Designing a minibinder against a RimI-like acetylase from Longispora

The target is a ribosomal protein S18 acetylase RimI-like enzyme from Longispora.

Target sequence: MMIIRDATPEDLPATVDLHVRTWQAAYRGLVPDAYLDAIDPAEWLAVQRGIIGTPGRYRILALIDREIVGFASFGDDREDPTVAEVYAIYVDPARQGHGVGRALMDEAVSRLAGRATRLWCAEGNAATRRFYERYGFVADGATKVFDRDGLSLPTLRYTLPA

Starting minibinder: MSVEELNKIIDFVAEEYAKVENDEDLINAAKLLAAIPIDDINMEQHEKVYIIAKSMIEEMKERGLEEEFPEEYKELRKFKRIYEMIKNGQ

Predicted structure:
């Protein structure tokens, strides 16, 4: 029933649409409404078009009944290439609780071939932090502020040991 | 347009920017950068364009040109913003 596969260029408009919707839903109350409402999907699409096909950068999709219900992006850690990073993982809110997030993470970890894997999570996103912790990630003590276009969002780093 | 053709365009923009001596030179180089097809360049090309665009943005602000040439300035800022999202993606 659920299929996981690599994103193709043809998938990008639909995945960006999902990305924007889920990001807006996940960050409501953590990020100013004006910032969320000003998101331009065309710019996010240009971002993904720039990334797709880059060696060592991966995006995978989860599909149920041919509908894209989630995605994950992963590859080398952007600060320390000796370890891996999951850059993003998002699941359609209507499909949460159906194992989509775990299935995406399992595939990402499998492709990362047992490398120690990092990710960053907004400090205020308790539900997502619990998901990572249940999967086996451990907060490793590193913090940073995600800073983009005047947005300032505290984040915590998690590590899944090799 | 091929990766090689786009690389040549990006290299040409970098060369013209390196030759800037006055406001007209800067605006001409900015117009060349602004014409790069943002949806057709790859990650490595985005990085190269970002480095140039960031410097041009700062220089345009120092010279007070951003309001006089708003279309060029807007496109430079778009290239900067998109690469920052590529590098710092969620």
């Amino acid at each position: 029933m659920m299929i996981i596969r690599d994103a193709t260029p043809e998938d990008l408009p639909a995945t960006v649409d999902l990305h924007v919707r889920t990001w807006q839903a996940a960050y409501r109350g953590l990020v100013p409404d004006a910032y969320l409402d000003a998101i331009d999907p065309a710019e996010w699409l240009a971002v993904q078009r720039g990334i797709i096909g880059t060696p060592g950068r991966y995006r995978i999709l989860a599909l149920i009944d041919r509908e894209i219900v989630g995605f994950a992006s992963f590859g080398d850690d952007r600060e320390d290439p000796t370890v891996a990073e999951v850059y993003a993982i998002y699941v359609d809110p209507a499909r949460q609780g159906h194992g989509v997030g775990r299935a995406l993470m399992d595939e990402a970890v499998s492709r990362l071939a047992g490398r120690a894997t990092r990710l960053w999570c907004a400090e205020g996103n308790a539900a997502t932090r619990r998901f990572y912790e249940r999967y086996g990630f451990v907060a490793d003590g590193a913090t940073k502020v995600f800073d983009r276009d005047g947005l300032s969002l505290p984040t915590l780093r998690y590590t899944l040991p090799a | 347009m091929s990766v090689e053709e786009l690389n040549k365009i990006i290299d040409f923009v970098a060369e013209e920017y390196a030759k800037v001596e006055n406001d007209e030179d800067l605006i001409n180089a900015a117009k060349l950068l602004a014409a790069i097809p943002i949806d057709d360049i790859n990650m490595e090309q985005h990085e190269k364009v970002y480095i140039i665009a960031k410097s041009m943005i700062e220089e345009m602000k120092e010279r007070g040109l951003e309001e006089e040439f708003p279309e060029e300035y807007k496109e430079l800022r778009k290239f900067k913003r998109i690469y920052e999202m590529i590098k710092n993606g969620q």

All structures and outcomes here come from computed predictions of the interface, and none from measurements of affinity.

The first candidate makes the mutation R81M in the binder's fourth helix, where Arg81 forms a salt bridge with the target's Glu43 and rests against its Asp149. By the model, it is far less likely to bind than the starting design, which remains the incumbent. No reliable pose emerges. Methionine keeps much of arginine's length but none of its charge, which these acidic neighbors probably require.

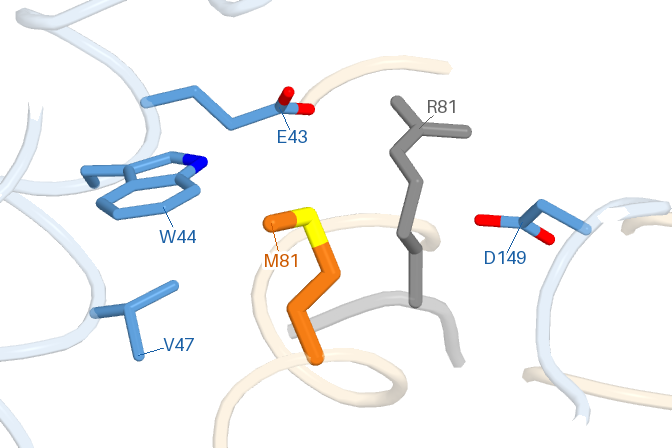
R81M beside target Glu43 and Asp149, with the old side chain in gray, the new one in orange and target residues in blue. The close-ups each come from a single predicted structure, whose polar contacts are dashed; only those that persist from model to model count as bonds in the text.

The next candidate combines D39W, I86L and N88Q. The binder's Asp39, in a loop, pairs with target Arg49. In the fourth helix, Ile86 sits against target Val47 and Ile51, while Asn88 grazes target Arg78 and Phe146. The combination is far inferior by the score and has no dependable pose. A lost salt bridge or a reshaped hydrophobic contact could be responsible, but the effects cannot be separated.

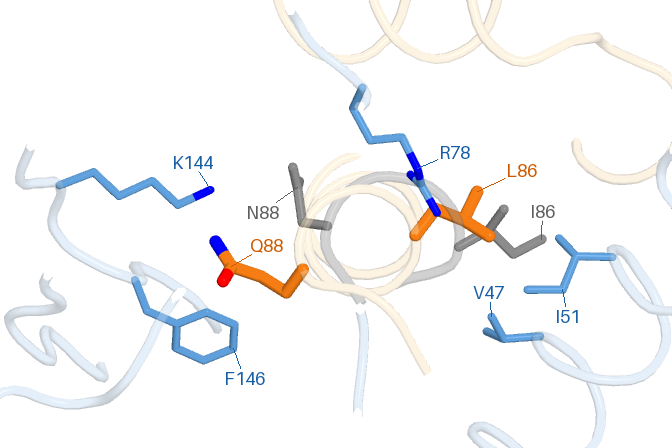
I86L and N88Q with target Val47, Ile51, Arg78 and Phe146.

M43F changes a residue in the binder's third helix. Met43 makes a backbone-to-backbone hydrogen bond with target Gly50 and leans on target Thr54. The mutation is predicted to destabilize the complex greatly, leaving its geometry uncertain. Phenylalanine could form the same backbone bond, so its rigid ring may simply fit poorly where the chains approach so closely.

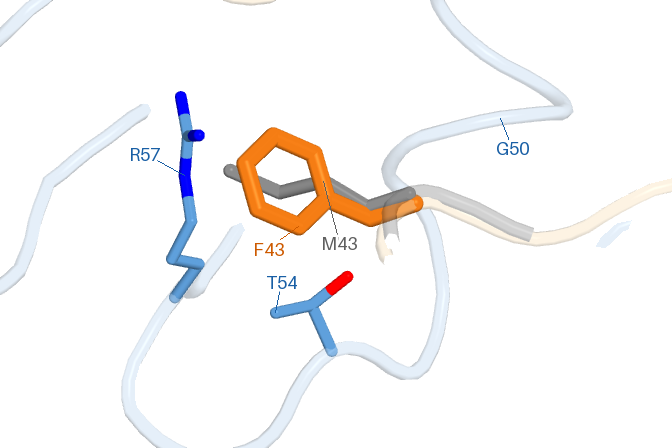
M43F near target Gly50, Thr54 and Arg57.

R81L and I86V together alter the binder's arginine at target Glu43 and its isoleucine on target Val47 and Ile51. This candidate is much less likely to bind, by the model, and cannot be placed with confidence. Removing the charge may be enough, as with R81M, although the shorter valine could also loosen the packing.

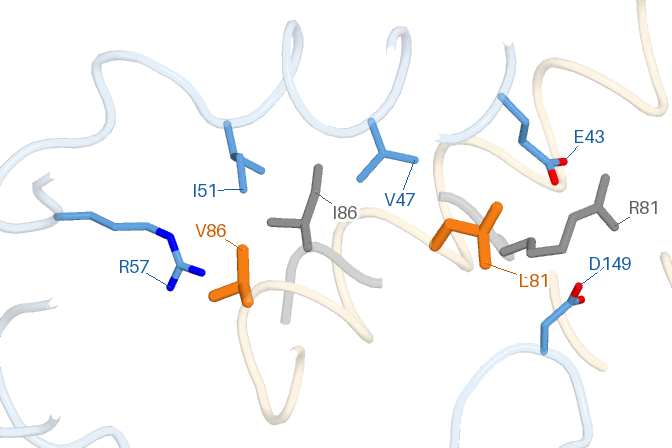
R81L and I86V with target Glu43, Val47, Ile51 and Asp149.

Another candidate pairs N42D with M43F. The binder's loop residue Asn42 only brushes target Gly50, to which Met43 is hydrogen bonded. The score rates the pair far inferior to the incumbent, and no convincing pose results. Since M43F does this alone, little can be learned about the aspartate except that it offers no rescue.

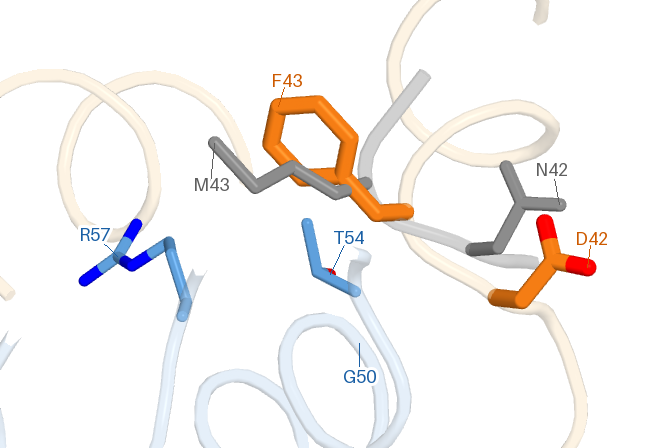
M43F and N42D near target Gly50, Thr54 and Arg57.

D39N, M43E and Q90I come next. They replace the binder's partner for target Arg49, its methionine at target Gly50 and Thr54, and its terminal Gln90, which lies loosely near target His19, Trp23 and Phe146, among others. By the model, this candidate is about as likely to bind as the incumbent, which stays. Asn39 loses the salt bridge. Glu43 of the binder keeps the backbone bond, hydrogen bonds to Thr54 and pairs with target Arg57, while Ile90 settles on target His19 and Trp44. Nearby backbone bonds also shift. Gains and losses may cancel, and position 43 evidently can accommodate a flexible polar side chain.

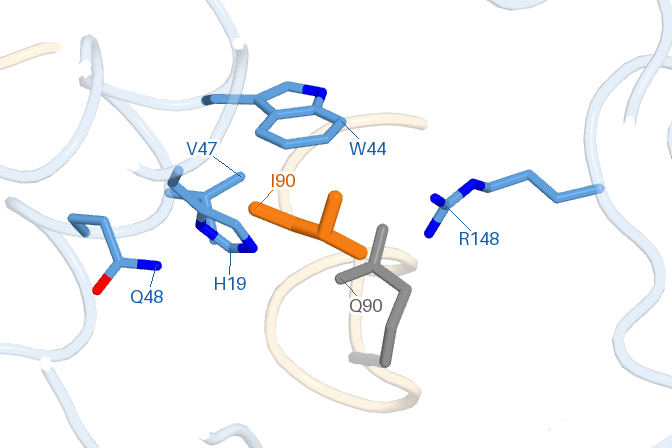
Q90I with target His19, Trp44 and Arg148, the old binder laid onto the new pose.

R81I, M85Y and I86K all fall on the binder's fourth helix. Arg81 pairs with target Glu43, Met85 lies against target Trp44, Val47 and Arg148, and Ile86 covers target Val47 and Ile51. Severe destabilization of the complex is predicted, with no trustworthy pose. Plausible causes include the lost salt bridge, a bulkier residue at 85 and a charge facing hydrophobic side chains.

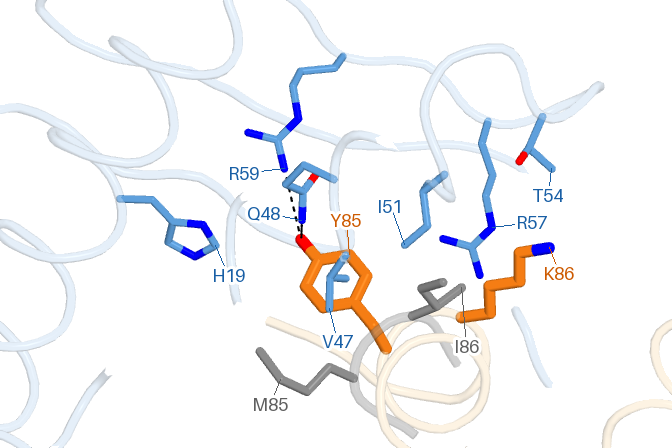
M85Y and I86K with target His19, Val47, Ile51 and Arg57.

The following candidate carries I41L, I86K and K87A. The binder's loop residue Ile41 skims target Arg49 and Gly50, Ile86 contacts target Val47 and Ile51, and Lys87 makes a backbone hydrogen bond to target Arg78. It is far inferior by the score, and its placement is unresolved. Lys86 is a reasonable suspect, since burying a charge is costly, but it is not tested alone.

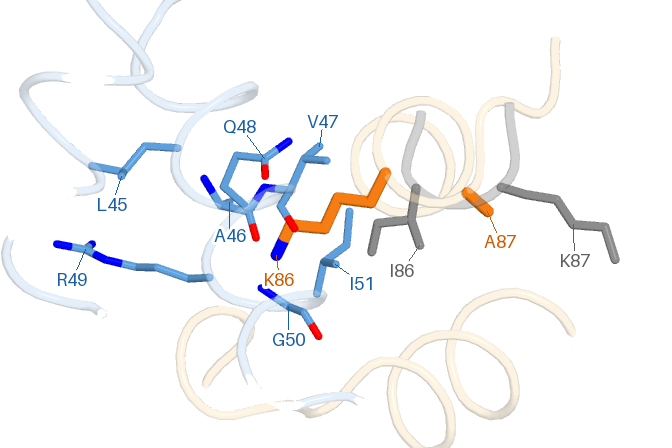
I86K and K87A near target Val47, Gly50 and Ile51, the variant laid onto the earlier design's pose.

M85W, on its own, enlarges the binder side chain resting on target Trp44, Val47 and Arg148. The model finds this candidate less likely to bind. Tryptophan touches the same residues, but the backbone bond from binder Lys87 to target Arg78 disappears. The ring may nudge the end of the helix away without reaching any new partner.

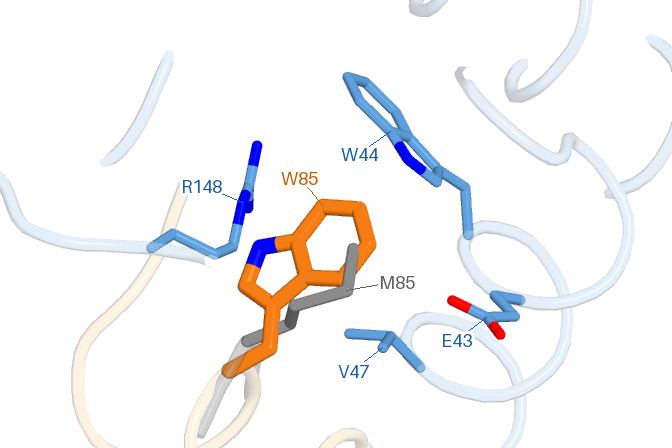
M85W with target Trp44, Val47 and Arg148.

I41L returns alongside Q90L, changing binder residues that make only glancing contact: Ile41 at target Arg49 and Gly50, and Gln90 near target His19 and several aromatic residues. The pair is predicted to stabilize the complex, and this candidate becomes the incumbent. Leu41 remains peripheral, whereas Leu90 packs against target His19 and Trp44 and forms a backbone hydrogen bond with target Arg148. Binder Met43 also reaches target Ile51, and the backbone bonds of the binder's tail rearrange. The contacts suggest that a hydrophobic terminus suits this aromatic patch, though neither mutation is isolated.

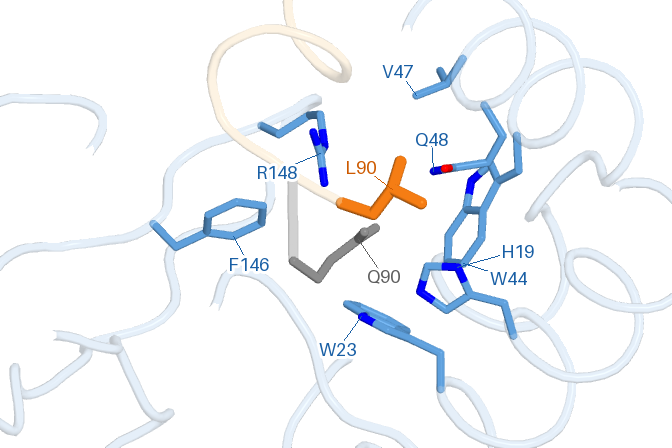
Q90L with target His19, Trp44, Phe146 and Arg148.

H46S, R81Q and I82M are applied to this incumbent. The binder's His46, in the third helix, grazes target Ala46 and Gly50. Arg81 pairs with target Glu43, and Ile82 lies on target Glu43, Ala46 and Val47. The candidate is far less likely to bind, by the model, and lacks a credible pose. Glutamine is polar but neutral, so the result again fits a need for charge at 81, with the other mutations possibly contributing.

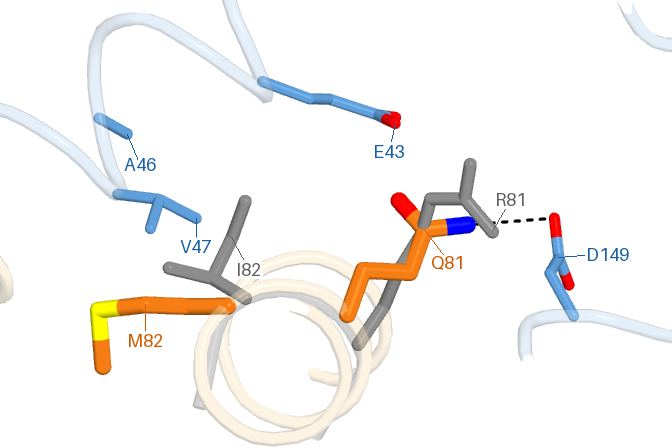
I82M and R81Q with target Glu43, Ala46, Val47 and Asp149.

I86W puts a large aromatic side chain where the binder's isoleucine meets target Val47 and Ile51. By the score it is greatly inferior, and no pose is well supported. Hydrophobicity alone appears insufficient here, perhaps because the indole is too broad to sit against this target helix.

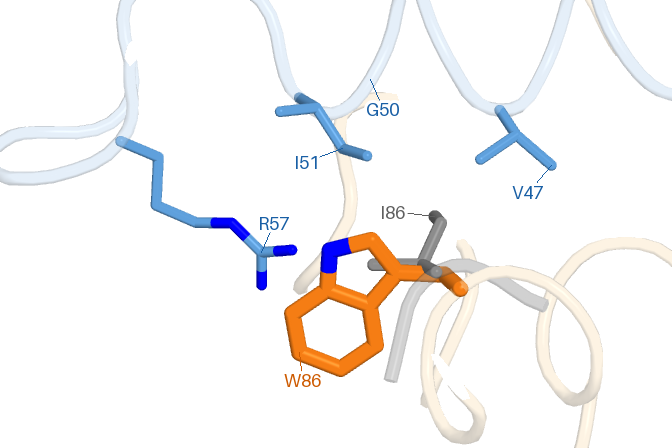
I86W with target Val47, Gly50, Ile51 and Arg57.

K78P and L90I are tried together. The binder's Lys78, in the fourth helix, just reaches target Glu43, while Leu90 rests on target His19 and Trp44 and bonds through its backbone to target Arg148. The model predicts that they destabilize the complex. Pro78 makes no lasting contact, and Ile90 touches Trp44 and target Phe146 but gives up His19 and the backbone bond. Proline may disturb the helix, or isoleucine may fit less well than leucine.

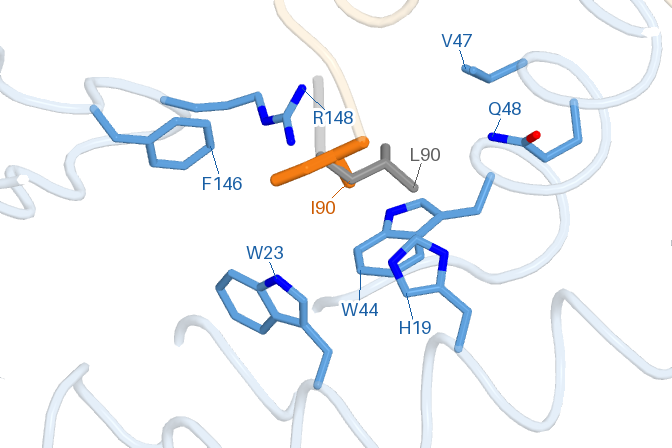
L90I with target His19, Trp44, Phe146 and Arg148.

I86M gives the binder an unbranched side chain in place of the isoleucine on target Val47 and Ile51. This candidate is superior by the score and takes over as the incumbent. Met86 keeps those contacts, extends to target Gly50 and makes a backbone hydrogen bond with target Arg57, although some contacts from binder residues 43, 88 and 89 lapse. A slim, flexible chain can probably follow the shallow surface at the glycine better than a branched or aromatic one.

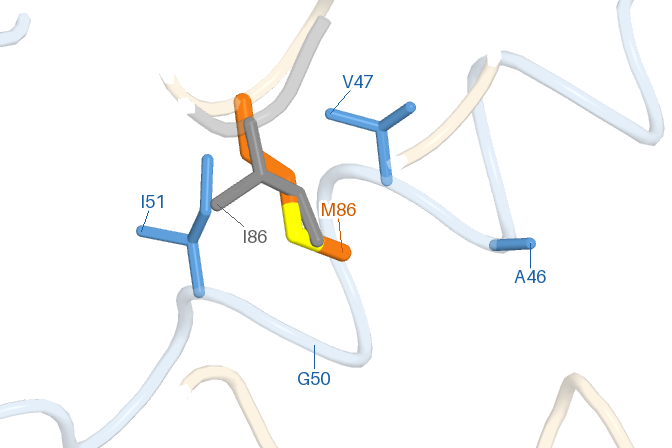
I86M with target Ala46, Val47, Gly50 and Ile51.

The next candidate adds N7D, A34K and D39F. Asn7 and Ala34, in the binder's first and second helices, have no persistent target contact, and Asp39 forms the salt bridge with target Arg49. By the model it is more likely to bind, so all three mutations pass into the new incumbent. Asp7 and Lys34 stay clear of the target. Phe39 spreads over target Ala42, Leu45, Ala46 and Arg49, with a backbone hydrogen bond to the arginine, and binder Ile38 now meets Ala46. Covering this largely nonpolar patch may be worth more than an exposed ion pair, though the distant mutations could matter too. Tryptophan at 39 appeared only in a different combination, so the two rings cannot be compared directly.

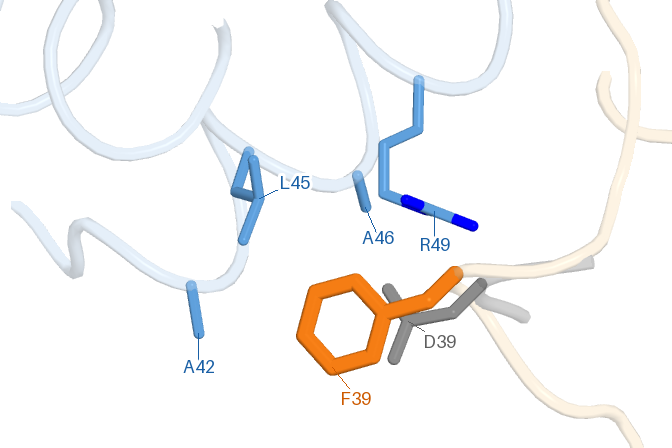
D39F with target Ala42, Leu45, Ala46 and Arg49.

M85E, M86R and L90K introduce charges into the binder. Met85 sits on target Trp44, Val47 and Arg148, Met86 on target Val47, Gly50 and Ile51, and Leu90, in this incumbent, on target Phe146. The candidate is predicted to destabilize the complex severely, and no reliable arrangement is found. These mostly nonpolar surfaces probably cannot repay the cost of stripping water from charged groups.

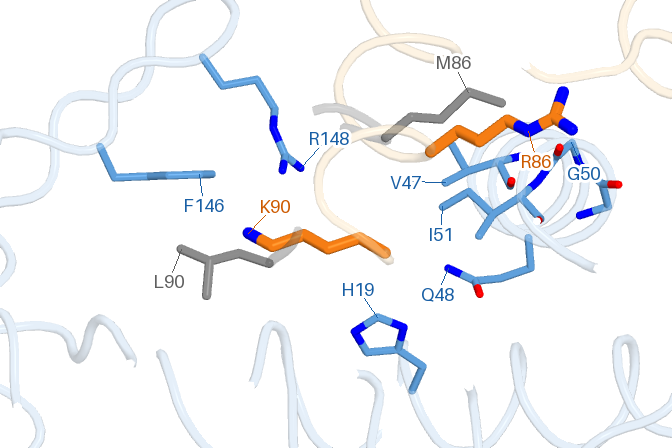
L90K and M86R near target Val47, Ile51 and Phe146, the variant laid onto the earlier design's pose.

F39D restores the binder's aspartate, together with I82V and K87S. Phe39 covers the patch around target Leu45, Ile82 touches target Glu43 and Val47, and Lys87 bonds through its backbone to target Arg78. The result is inferior by the score. The salt bridge with target Arg49 returns, but the packing from binder residues 38 and 39 is gone. Val82 keeps isoleucine's contacts and adds target Ala46, while Ser87 only grazes Arg78. New contacts from the binder's tail do not appear to compensate. This supports a role for Phe39 without isolating it.

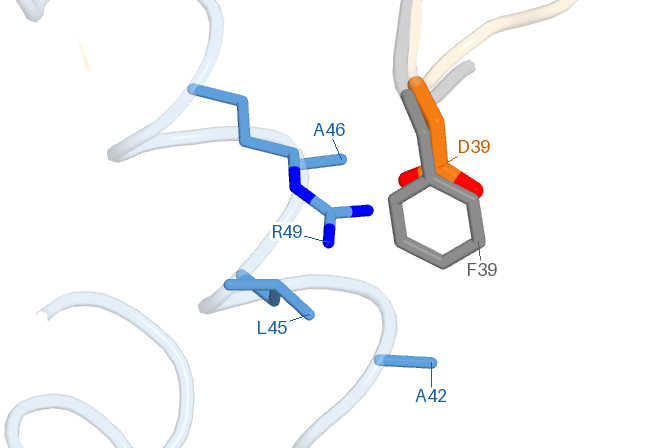
F39D with target Ala42, Leu45, Ala46 and Arg49.

The best design overall carries N7D, A34K, D39F, I41L, I86M and Q90L. It has a confidently modelled interface and is far more likely to bind than the starting design, by the model.

Final minibinder: MSVEELDKIIDFVAEEYAKVENDEDLINAAKLLKAIPIFDLNMEQHEKVYIIAKSMIEEMKERGLEEEFPEEYKELRKFKRIYEMMKNGL

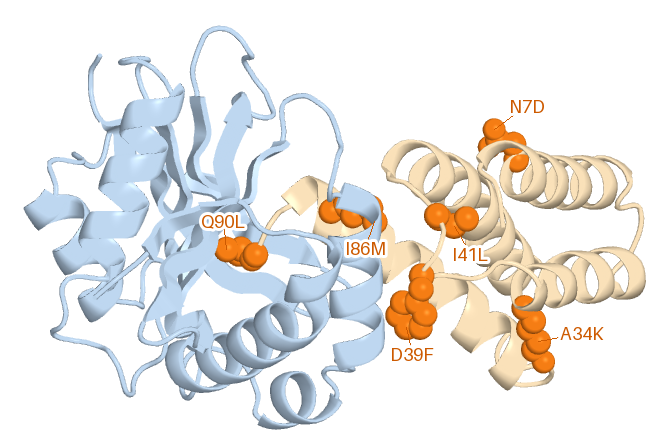
The whole final complex, with the target in pale blue, the binder in pale orange and side chains that differ from the start as orange spheres.

The predictions favor a binder that covers the target helix from Ala42 to Ile51 with well-fitted hydrophobic side chains. That means methionine at binder positions 85 and 86, isoleucine at 82 and, on less direct evidence, phenylalanine at 39 and leucine at 90, the latter reaching the aromatic residues nearby. They also favor arginine at 81, which in the final model pairs with target Glu43 and Asp149, while binder Arg77 also pairs with Asp149. Position 43 seems to need a flexible side chain that lets its backbone reach target Gly50, and the backbone of binder residues 86 to 88 bonds to target Arg57 and Arg78.

The predictions argue against removing the charge at 81 and against phenylalanine at 43 or tryptophan at 85 or 86, each of which is unfavorable on its own. Charged residues at 85, 86 and 90 also look best avoided, although that evidence comes only from combined mutations.